Designing a minibinder against a TlpA family protein disulfide reductase

The surface this binder covers on its target, a TlpA family protein disulfide reductase from Gammaproteobacteria, has two parts: a largely hydrophobic helix with charged ends, and a patch of loops and helix bearing aromatic, aliphatic and polar groups. The 64-residue binder spans both with two helices and a long connecting loop.

Target sequence: MSEPVRPWRRRLLEILVVVTVVAGIQAWRARDLLPADQRTPAPPFALTDLQGRDWSHAALAGRPTVLYFFAPWCGVCAASSPQLRWFHRWRGDDVQVLLVGLDWSHVDELRAYATRHRLGMPVLVGDRGVAADWRIQGYPTYYVIDREGRVARRDVGITTTAGLWMRTVGL

Starting binder: DLRRKFRYLLYFSLASAAATFYARRNNDDGDDARYNNRLFYNRDTGEYTPFERAQLALFAAILA

Backbone model:
Amino acid sequence: MSEPVRPWRRRLLEILVVVTVVAGIQAWRARDLLPADQRTPAPPFALTDLQGRDWSHAALAGRPTVLYFFAPWCGVCAASSPQLRWFHRWRGDDVQVLLVGLDWSHVDELRAYATRHRLGMPVLVGDRGVAADWRIQGYPTYYVIDREGRVARRDVGITTTAGLWMRTVGL
Amino acid sequence: DLRRKFRYLLYFSLASAAATFYARRNNDDGDDARYNNRLFYNRDTGEYTPFERAQLALFAAILA
Repeated sequence: MSEPVRPWRRRLLEILVVVTVVAGIQAWRARDLLPADQRTPAPPFALTDLQGRDWSHAALAGRPTVLYFFAPWCGVCAASSPQLRWFHRWRGDDVQVLLVGLDWSHVDELRAYATRHRLGMPVLVGDRGVAADWRIQGYPTYYVIDREGRVARRDVGITTTAGLWMRTVGL
Repeated sequence: DLRRKFRYLLYFSLASAAATFYARRNNDDGDDARYNNRLFYNRDTGEYTPFERAQLALFAAILA
């Protein structure tokens, strides 16, 4: 005679199944992005931020970088912004955080977005060329670039402080 | 209830996967980085679509 599964073990199993399915979906959604193998160099770019400062792929060397692509109309990006602010507050000395605004009609949309969401990190003014080079197909999308300027991690969709932390540990 | 939050996360993830699948099949421009934003946002009215509003509600429920 077999004993029934205890309620707490069943709940742990359900959580594990959900986490596994979510992770599989995220991997499937990200499959067409740049390879996150620490052998693929970050594509070159040269962009200006909202304060007129120039940024290039050379800025990615020396420490890990979270390069975060968003659109000013993107609701999930806006809803994820507190998570990104918390990550930047706690990890910003060790991990560079750069935002790239895409799919804007006028640069003032990016300024309004940055002000509304209290973004303290640099917001770069992106274009269609950068979006294509980084294979951006949805928002938000981010890459983690290692100290050598190579793509280490990638992710698409909802962004959390814990997820960012996990993807930057050991880099 | 933690189980409720994980169910909402699952629903959010499944909806996100469906949106991605739909966008990949219906993307006529190929070079457009924002794969079919009509699913998420109406540029004519400045409003989120019902689909995006539902996604945002799920996200808020997960974080609460």

All structures and changes in binding described here come from computation, and none is measured. Each variant is made from and compared with the parent, the best design so far. Mutations always refer to the binder.

Problem: What do L9A, S16T and F59N do to the starting design?

Solution: They are expected to hurt badly. In the parent, Leu9 rests on target Val22, Ser16 on target Arg29, and Phe59 on target Ala79, Ser80 and Ile158. The variant cannot be placed reliably, perhaps because two hydrophobic contacts shrink at once.

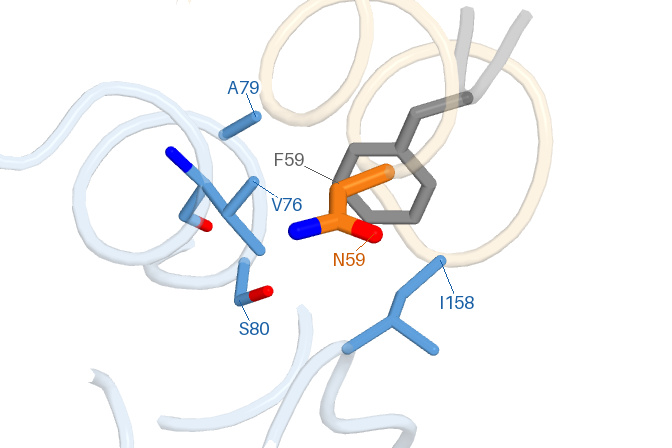
F59N overlaid on the parent's pose near target Ala79, Ser80 and Ile158, with the old side chain gray, the new one orange and target residues blue. Throughout, dashed lines are the polar contacts of just the one model drawn; some don't hold up in repeat predictions, and the text doesn't count them.

Problem: How does a variant with R24V, A33G and R34H fare?

Solution: The modelled interface deteriorates, and its geometry becomes uncertain. Binder positions 33 and 34 only graze the target in the parent, whereas Arg24 forms a salt bridge with target Asp32 and a hydrogen bond to the target Arg29 backbone. A valine side chain can make neither.

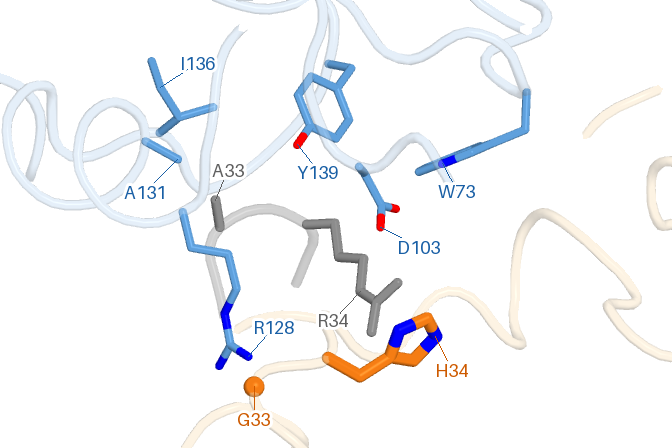
R34H and A33G on the parent's pose, near target Trp73 and Tyr139.

Problem: What follows from L9W, L10I and R34D?

Solution: A large loss of binding is predicted, with no dependable pose. Binder Leu9 and Leu10 lie against target Val22 and Val21, respectively. A bulky ring and a beta-branched side chain may fit poorly there, though the charge reversal at 34 could also contribute.

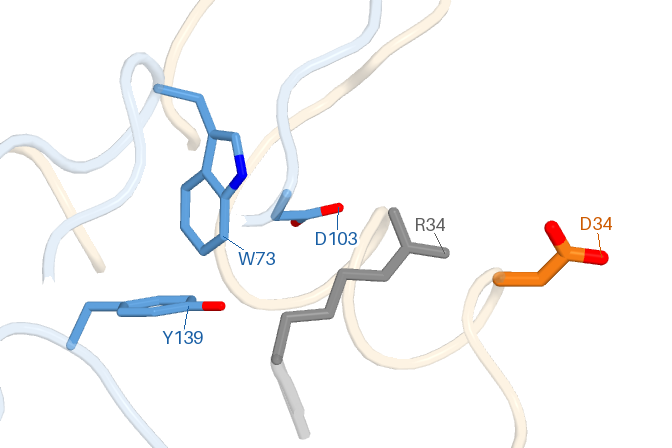
R34D on the parent's pose, near target Trp73, Asp103 and Tyr139.

Problem: Do L10W, A17N and F21M help or hurt?

Solution: They are expected to hurt severely, and the new contacts are unresolved. All three face the target helix, where binder Leu10 meets target Val21 and binder Phe21 meets target Trp28. Reshaping that packing while adding a polar asparagine plausibly spoils the fit.

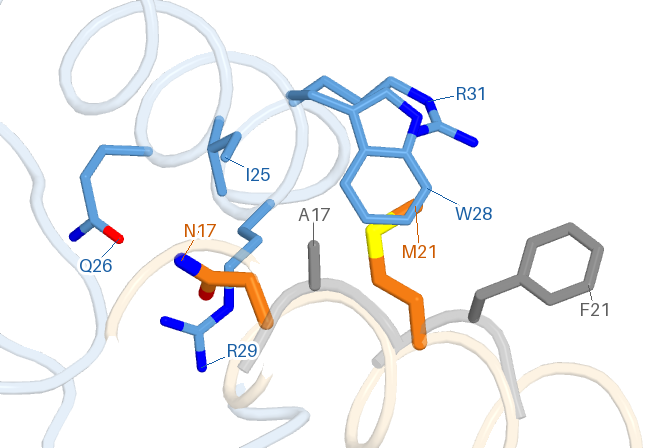
A17N and F21M on the parent's pose, beside target Ile25, Trp28 and Arg29.

Problem: What is the effect of D32P and N36Q in the loop?

Solution: Predicted binding is essentially unchanged, so the parent stays. Neither original residue touches the target steadily. Binder Gln36 now hydrogen-bonds to the target Gln137 backbone, binder Pro32 brushes the surface, and binder Ala33 settles on target Tyr139. Extra contacts need not bring a net gain.

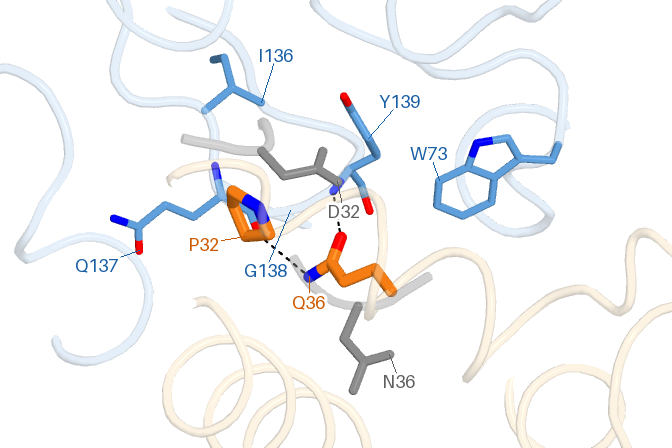
N36Q and D32P near target Ile136, Gln137 and Tyr139.

Problem: How do L9I, L10F and R24Y compare with the parent?

Solution: The modelled interface deteriorates sharply, leaving no trustworthy arrangement. The side chains facing target Val22 and Val21 remain hydrophobic but change shape, and tyrosine cannot keep the salt bridge to target Asp32. Either could matter.

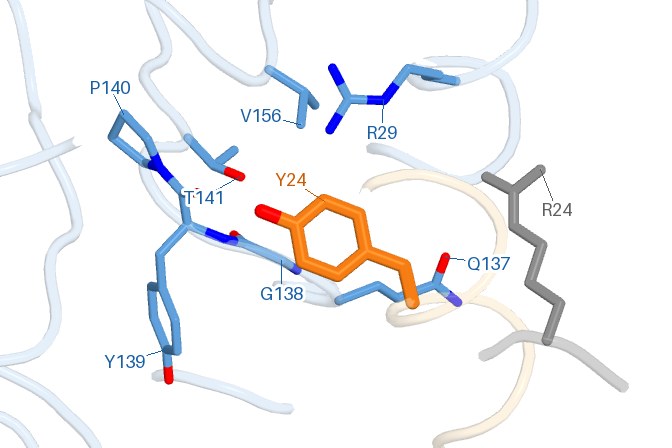
R24Y on the parent's pose, near target Arg29, Gln137 and Tyr139.

Problem: What happens with R24Q, Y41W and E52H?

Solution: This set is expected to hurt greatly. Besides removing the charge at 24, it alters binder Tyr41, which leans on target Trp73, and binder Glu52, which hydrogen-bonds to the backbone of target Gly75 and Val76. With no reliable structure, the cause stays open.

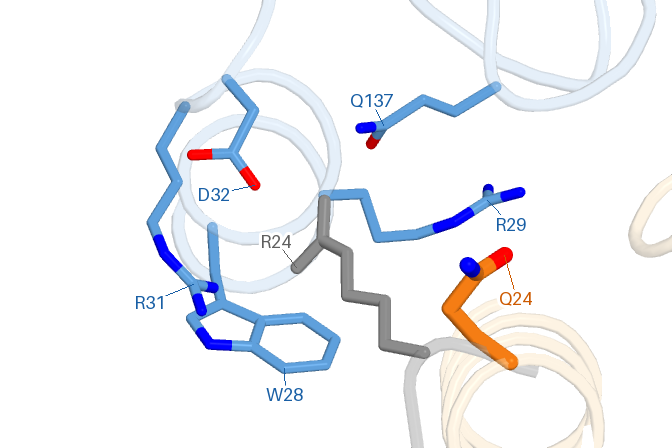
R24Q on the parent's pose, near target Arg29, Arg31 and Asp32.

Problem: Where do F6L, E52G and F59Y lead?

Solution: The modelled interface improves, and this variant becomes the parent. Binder Tyr59 keeps a ring against target Ala79 and Ile158, reaches Val76, and adds hydrogen bonds to Ser80 and the Thr159 backbone. A ring with a hydroxyl seems suited to this partly polar site, although its contribution is not isolated.

Binder Leu6 retains target Ile15 and Val18 but loses Val19. Binder Gly52 gives up the glutamate's hydrogen bonds, while binder Tyr48 gains bonds to the backbone of target Trp73 and Gly75, possibly compensating.

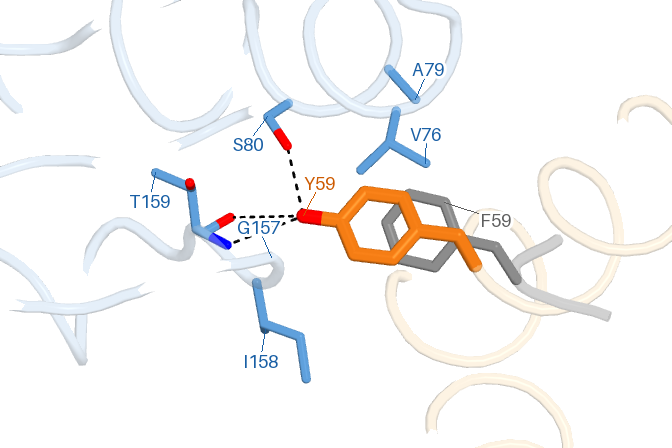
F59Y among target Val76, Ala79, Ser80, Ile158 and Thr159.

Problem: What do R24Y, R34K and L56T do to this parent?

Solution: They are expected to hurt heavily, and no clear pose emerges. The parent's Arg24 now hydrogen-bonds to target Gln137 and the backbone of target Trp28 and Arg29, a network tyrosine is unlikely to reproduce. Threonine may also cover target Gly75 less well than binder Leu56.

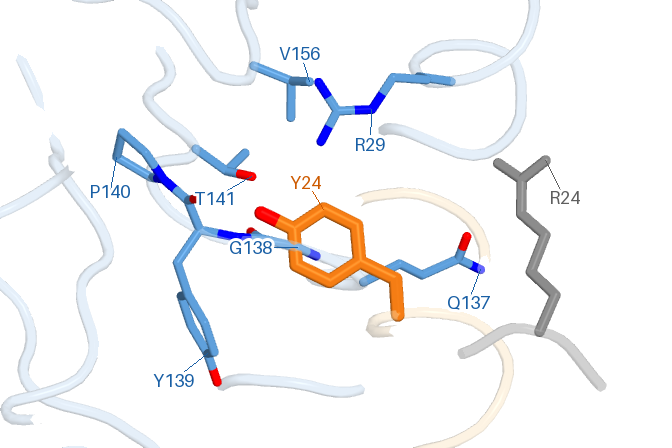
R24Y on the parent's pose, beside target Arg29 and Gln137.

Problem: How does the design respond to S13E, A33R and Y59F?

Solution: Its modelled interface deteriorates drastically, with the placement uncertain. Phenylalanine lacks the hydroxyl that bonds to target Ser80 and Thr159. Large charged residues also replace binder Ser13, against target Val22 and Ile25, and binder Ala33, against target Tyr139, so crowding is another candidate.

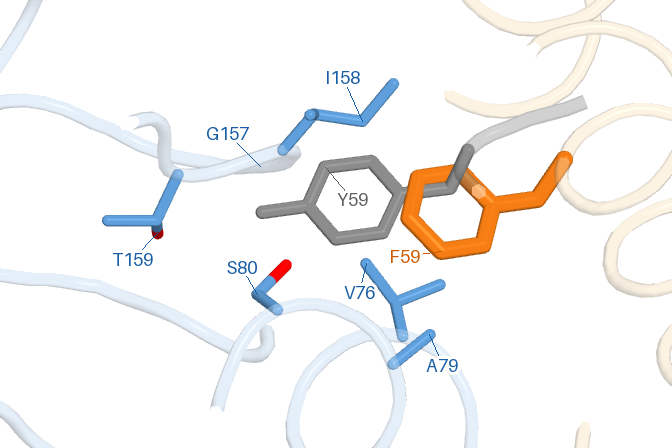
Y59F near target Ser80, Ile158 and Thr159.

Problem: What comes of F12L, S13T and Y41T?

Solution: Predicted binding falls steeply, and the new contacts cannot be assigned. The binder loses two rings: Phe12, against target Val76 and Ile158, and Tyr41, against target Trp73. Smaller replacements probably cover these surfaces less fully, while threonine adds a branch at 13.

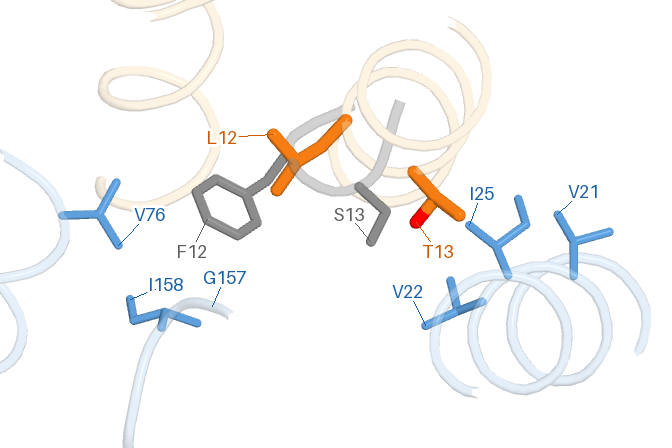
S13T and F12L near target Val22, Ile25, Val76 and Ile158.

Problem: What is the result of S16Q and N37R?

Solution: The pair is expected to help greatly, and both are carried forward. Binder Gln16 adds a hydrogen bond to target Arg29, which serine only rests against. Binder Arg37 stays on target Trp73 and gains a salt bridge to target Asp103. Longer side chains appear to reach polar partners while preserving packing.

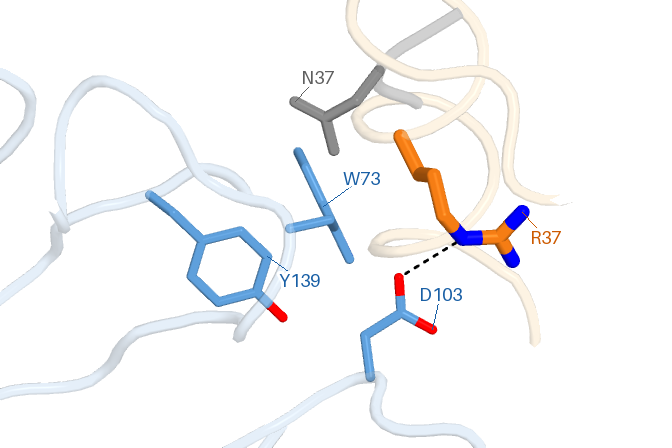
N37R beside target Trp73, Asp103 and Tyr139.

Problem: How do L9M, A17W and Y48S fare?

Solution: The modelled interface deteriorates. Binder Met9 keeps target Val22, and binder Trp17 packs against target Ile25 and Trp28, which alanine only skims. However, binder Ser48 loses the tyrosine's hydrogen bonds to target Trp73 and Gly75, and binder Thr20 and Arg24 lose contacts with target Arg29. The losses seem to outweigh the added packing.

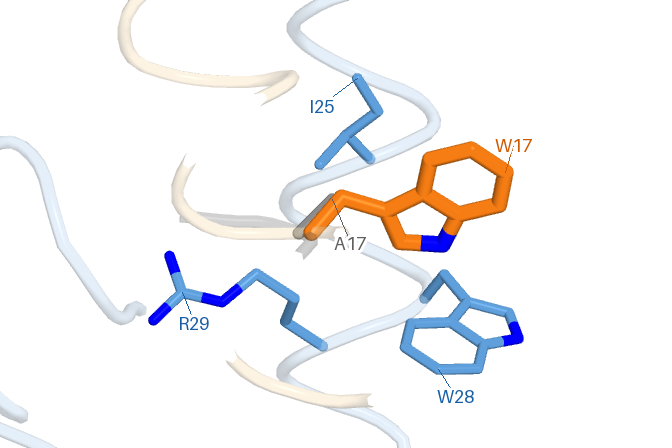
A17W beside target Ile25, Trp28 and Arg29.

Problem: What do L2S, A17V and Y59K bring?

Solution: They are expected to hurt considerably, leaving the pose in doubt. Binder Leu2 and Ala17 make only glancing contact in the parent. Suspicion therefore falls on position 59, where a flexible, charged lysine replaces the ring against target Val76, Ala79 and Ile158.

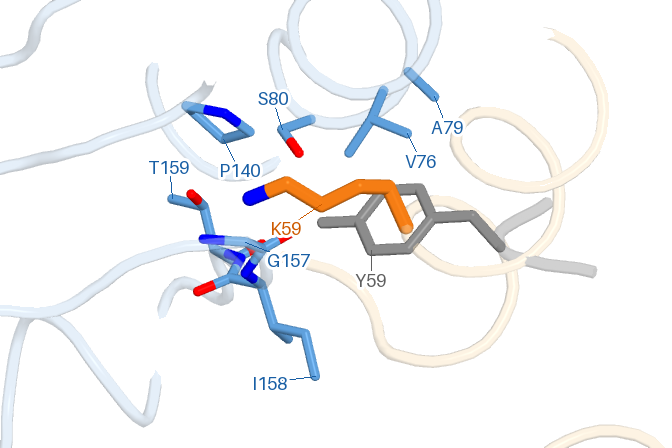
Y59K on the parent's pose, near target Val76, Ala79 and Ile158.

Problem: Do F12A, L14N and N36H help or hurt?

Solution: The modelled interface deteriorates severely, with no settled arrangement. Alanine removes the ring on target Val76 and Ile158, and asparagine replaces a leucine on target Ile25, so lost hydrophobic cover is a likely cause. Binder Asn36's hydrogen bond to the target Gln137 backbone is also at risk.

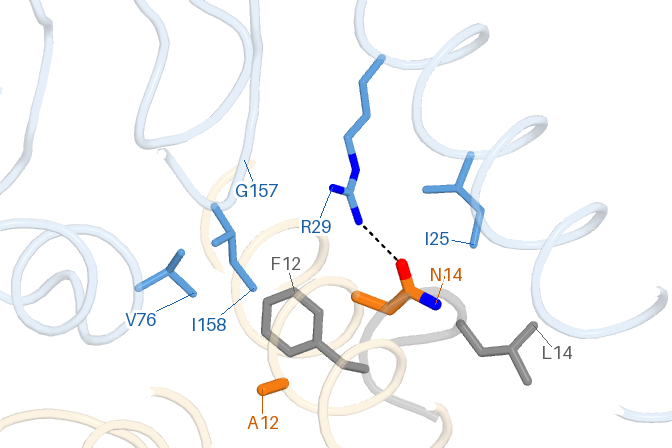
F12A and L14N near target Ile25, Val76 and Ile158.

Problem: What follows from T20Q, Q55T and A60R?

Solution: They are expected to help, and the variant becomes the parent. Binder Gln20 gives up threonine's packing on target Trp28 but hydrogen-bonds to both the side chain and backbone of target Arg29, which binder Ala17 now also lies against. Binder Gln16, Arg24 and Asn36 lose hydrogen bonds in exchange. Positions 55 and 60 make little or no contact, so Gln20 is the likeliest, though unproven, contributor.

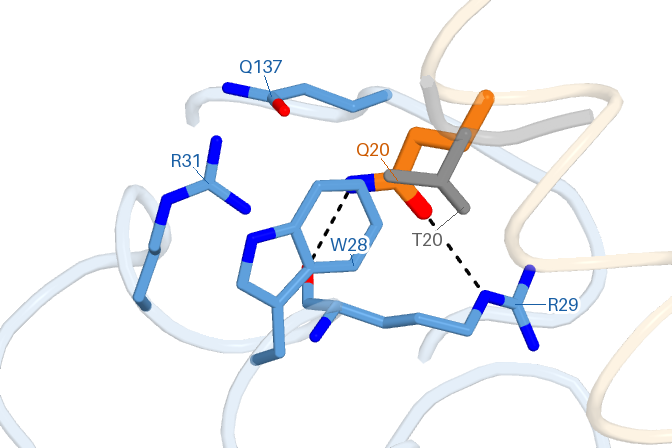
T20Q near target Trp28, Arg29 and Gln137.

Problem: What happens with R3A, A17R and R43K?

Solution: Predicted binding drops sharply, and the binder has no convincing placement. Alanine cannot keep the salt bridge to target Glu14, and arginine at 17 would put positive charge beside target Arg29. Lysine may not reproduce binder Arg43's hydrogen bonds to target Asp103 and Ser105.

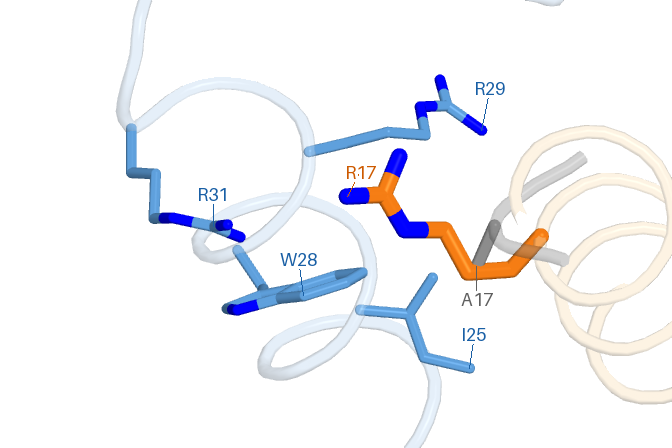
A17R on the parent's pose, near target Trp28, Arg29 and Arg31.

The best design carries F6L, S16Q, T20Q, N37R, E52G, Q55T, F59Y and A60R. Its interface is confidently modelled, and it is predicted to bind far better than the start.

Final binder: DLRRKLRYLLYFSLAQAAAQFYARRNNDDGDDARYNRRLFYNRDTGEYTPFGRATLALYRAILA

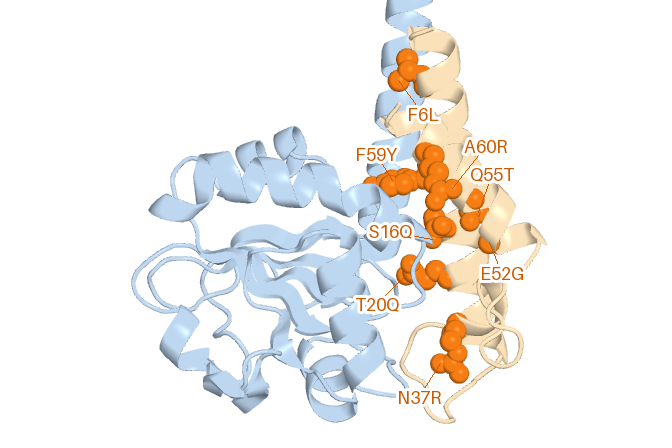
The final complex, with the target pale blue, the binder pale orange and side chains that differ from the start as orange spheres.

Along the target helix from Ile15 to Trp28, the predictions favor a closely fitted binder face of Leu6, Leu9, Leu10, Leu14 and Phe21, with small residues at 13 and 17. The charged ends take polar partners: binder Arg3 for target Glu14, binder Gln16 and Gln20 for target Arg29, and binder Arg24 for target Asp32.

On the other patch, they favor binder Arg37 and Arg43 at target Asp103, binder Tyr41 and Tyr48 around target Trp73, and binder Phe12 and Tyr59 over target Val76 and Ile158, with the hydroxyl at 59 reaching target Ser80 and Thr159. Because the mutations come in groups, these individual preferences are inferences. Overall, the predictions argue against stripping away those aromatic rings, reshaping the leucines at 9 and 10, replacing Arg24, or putting large charged side chains at 13 and 17.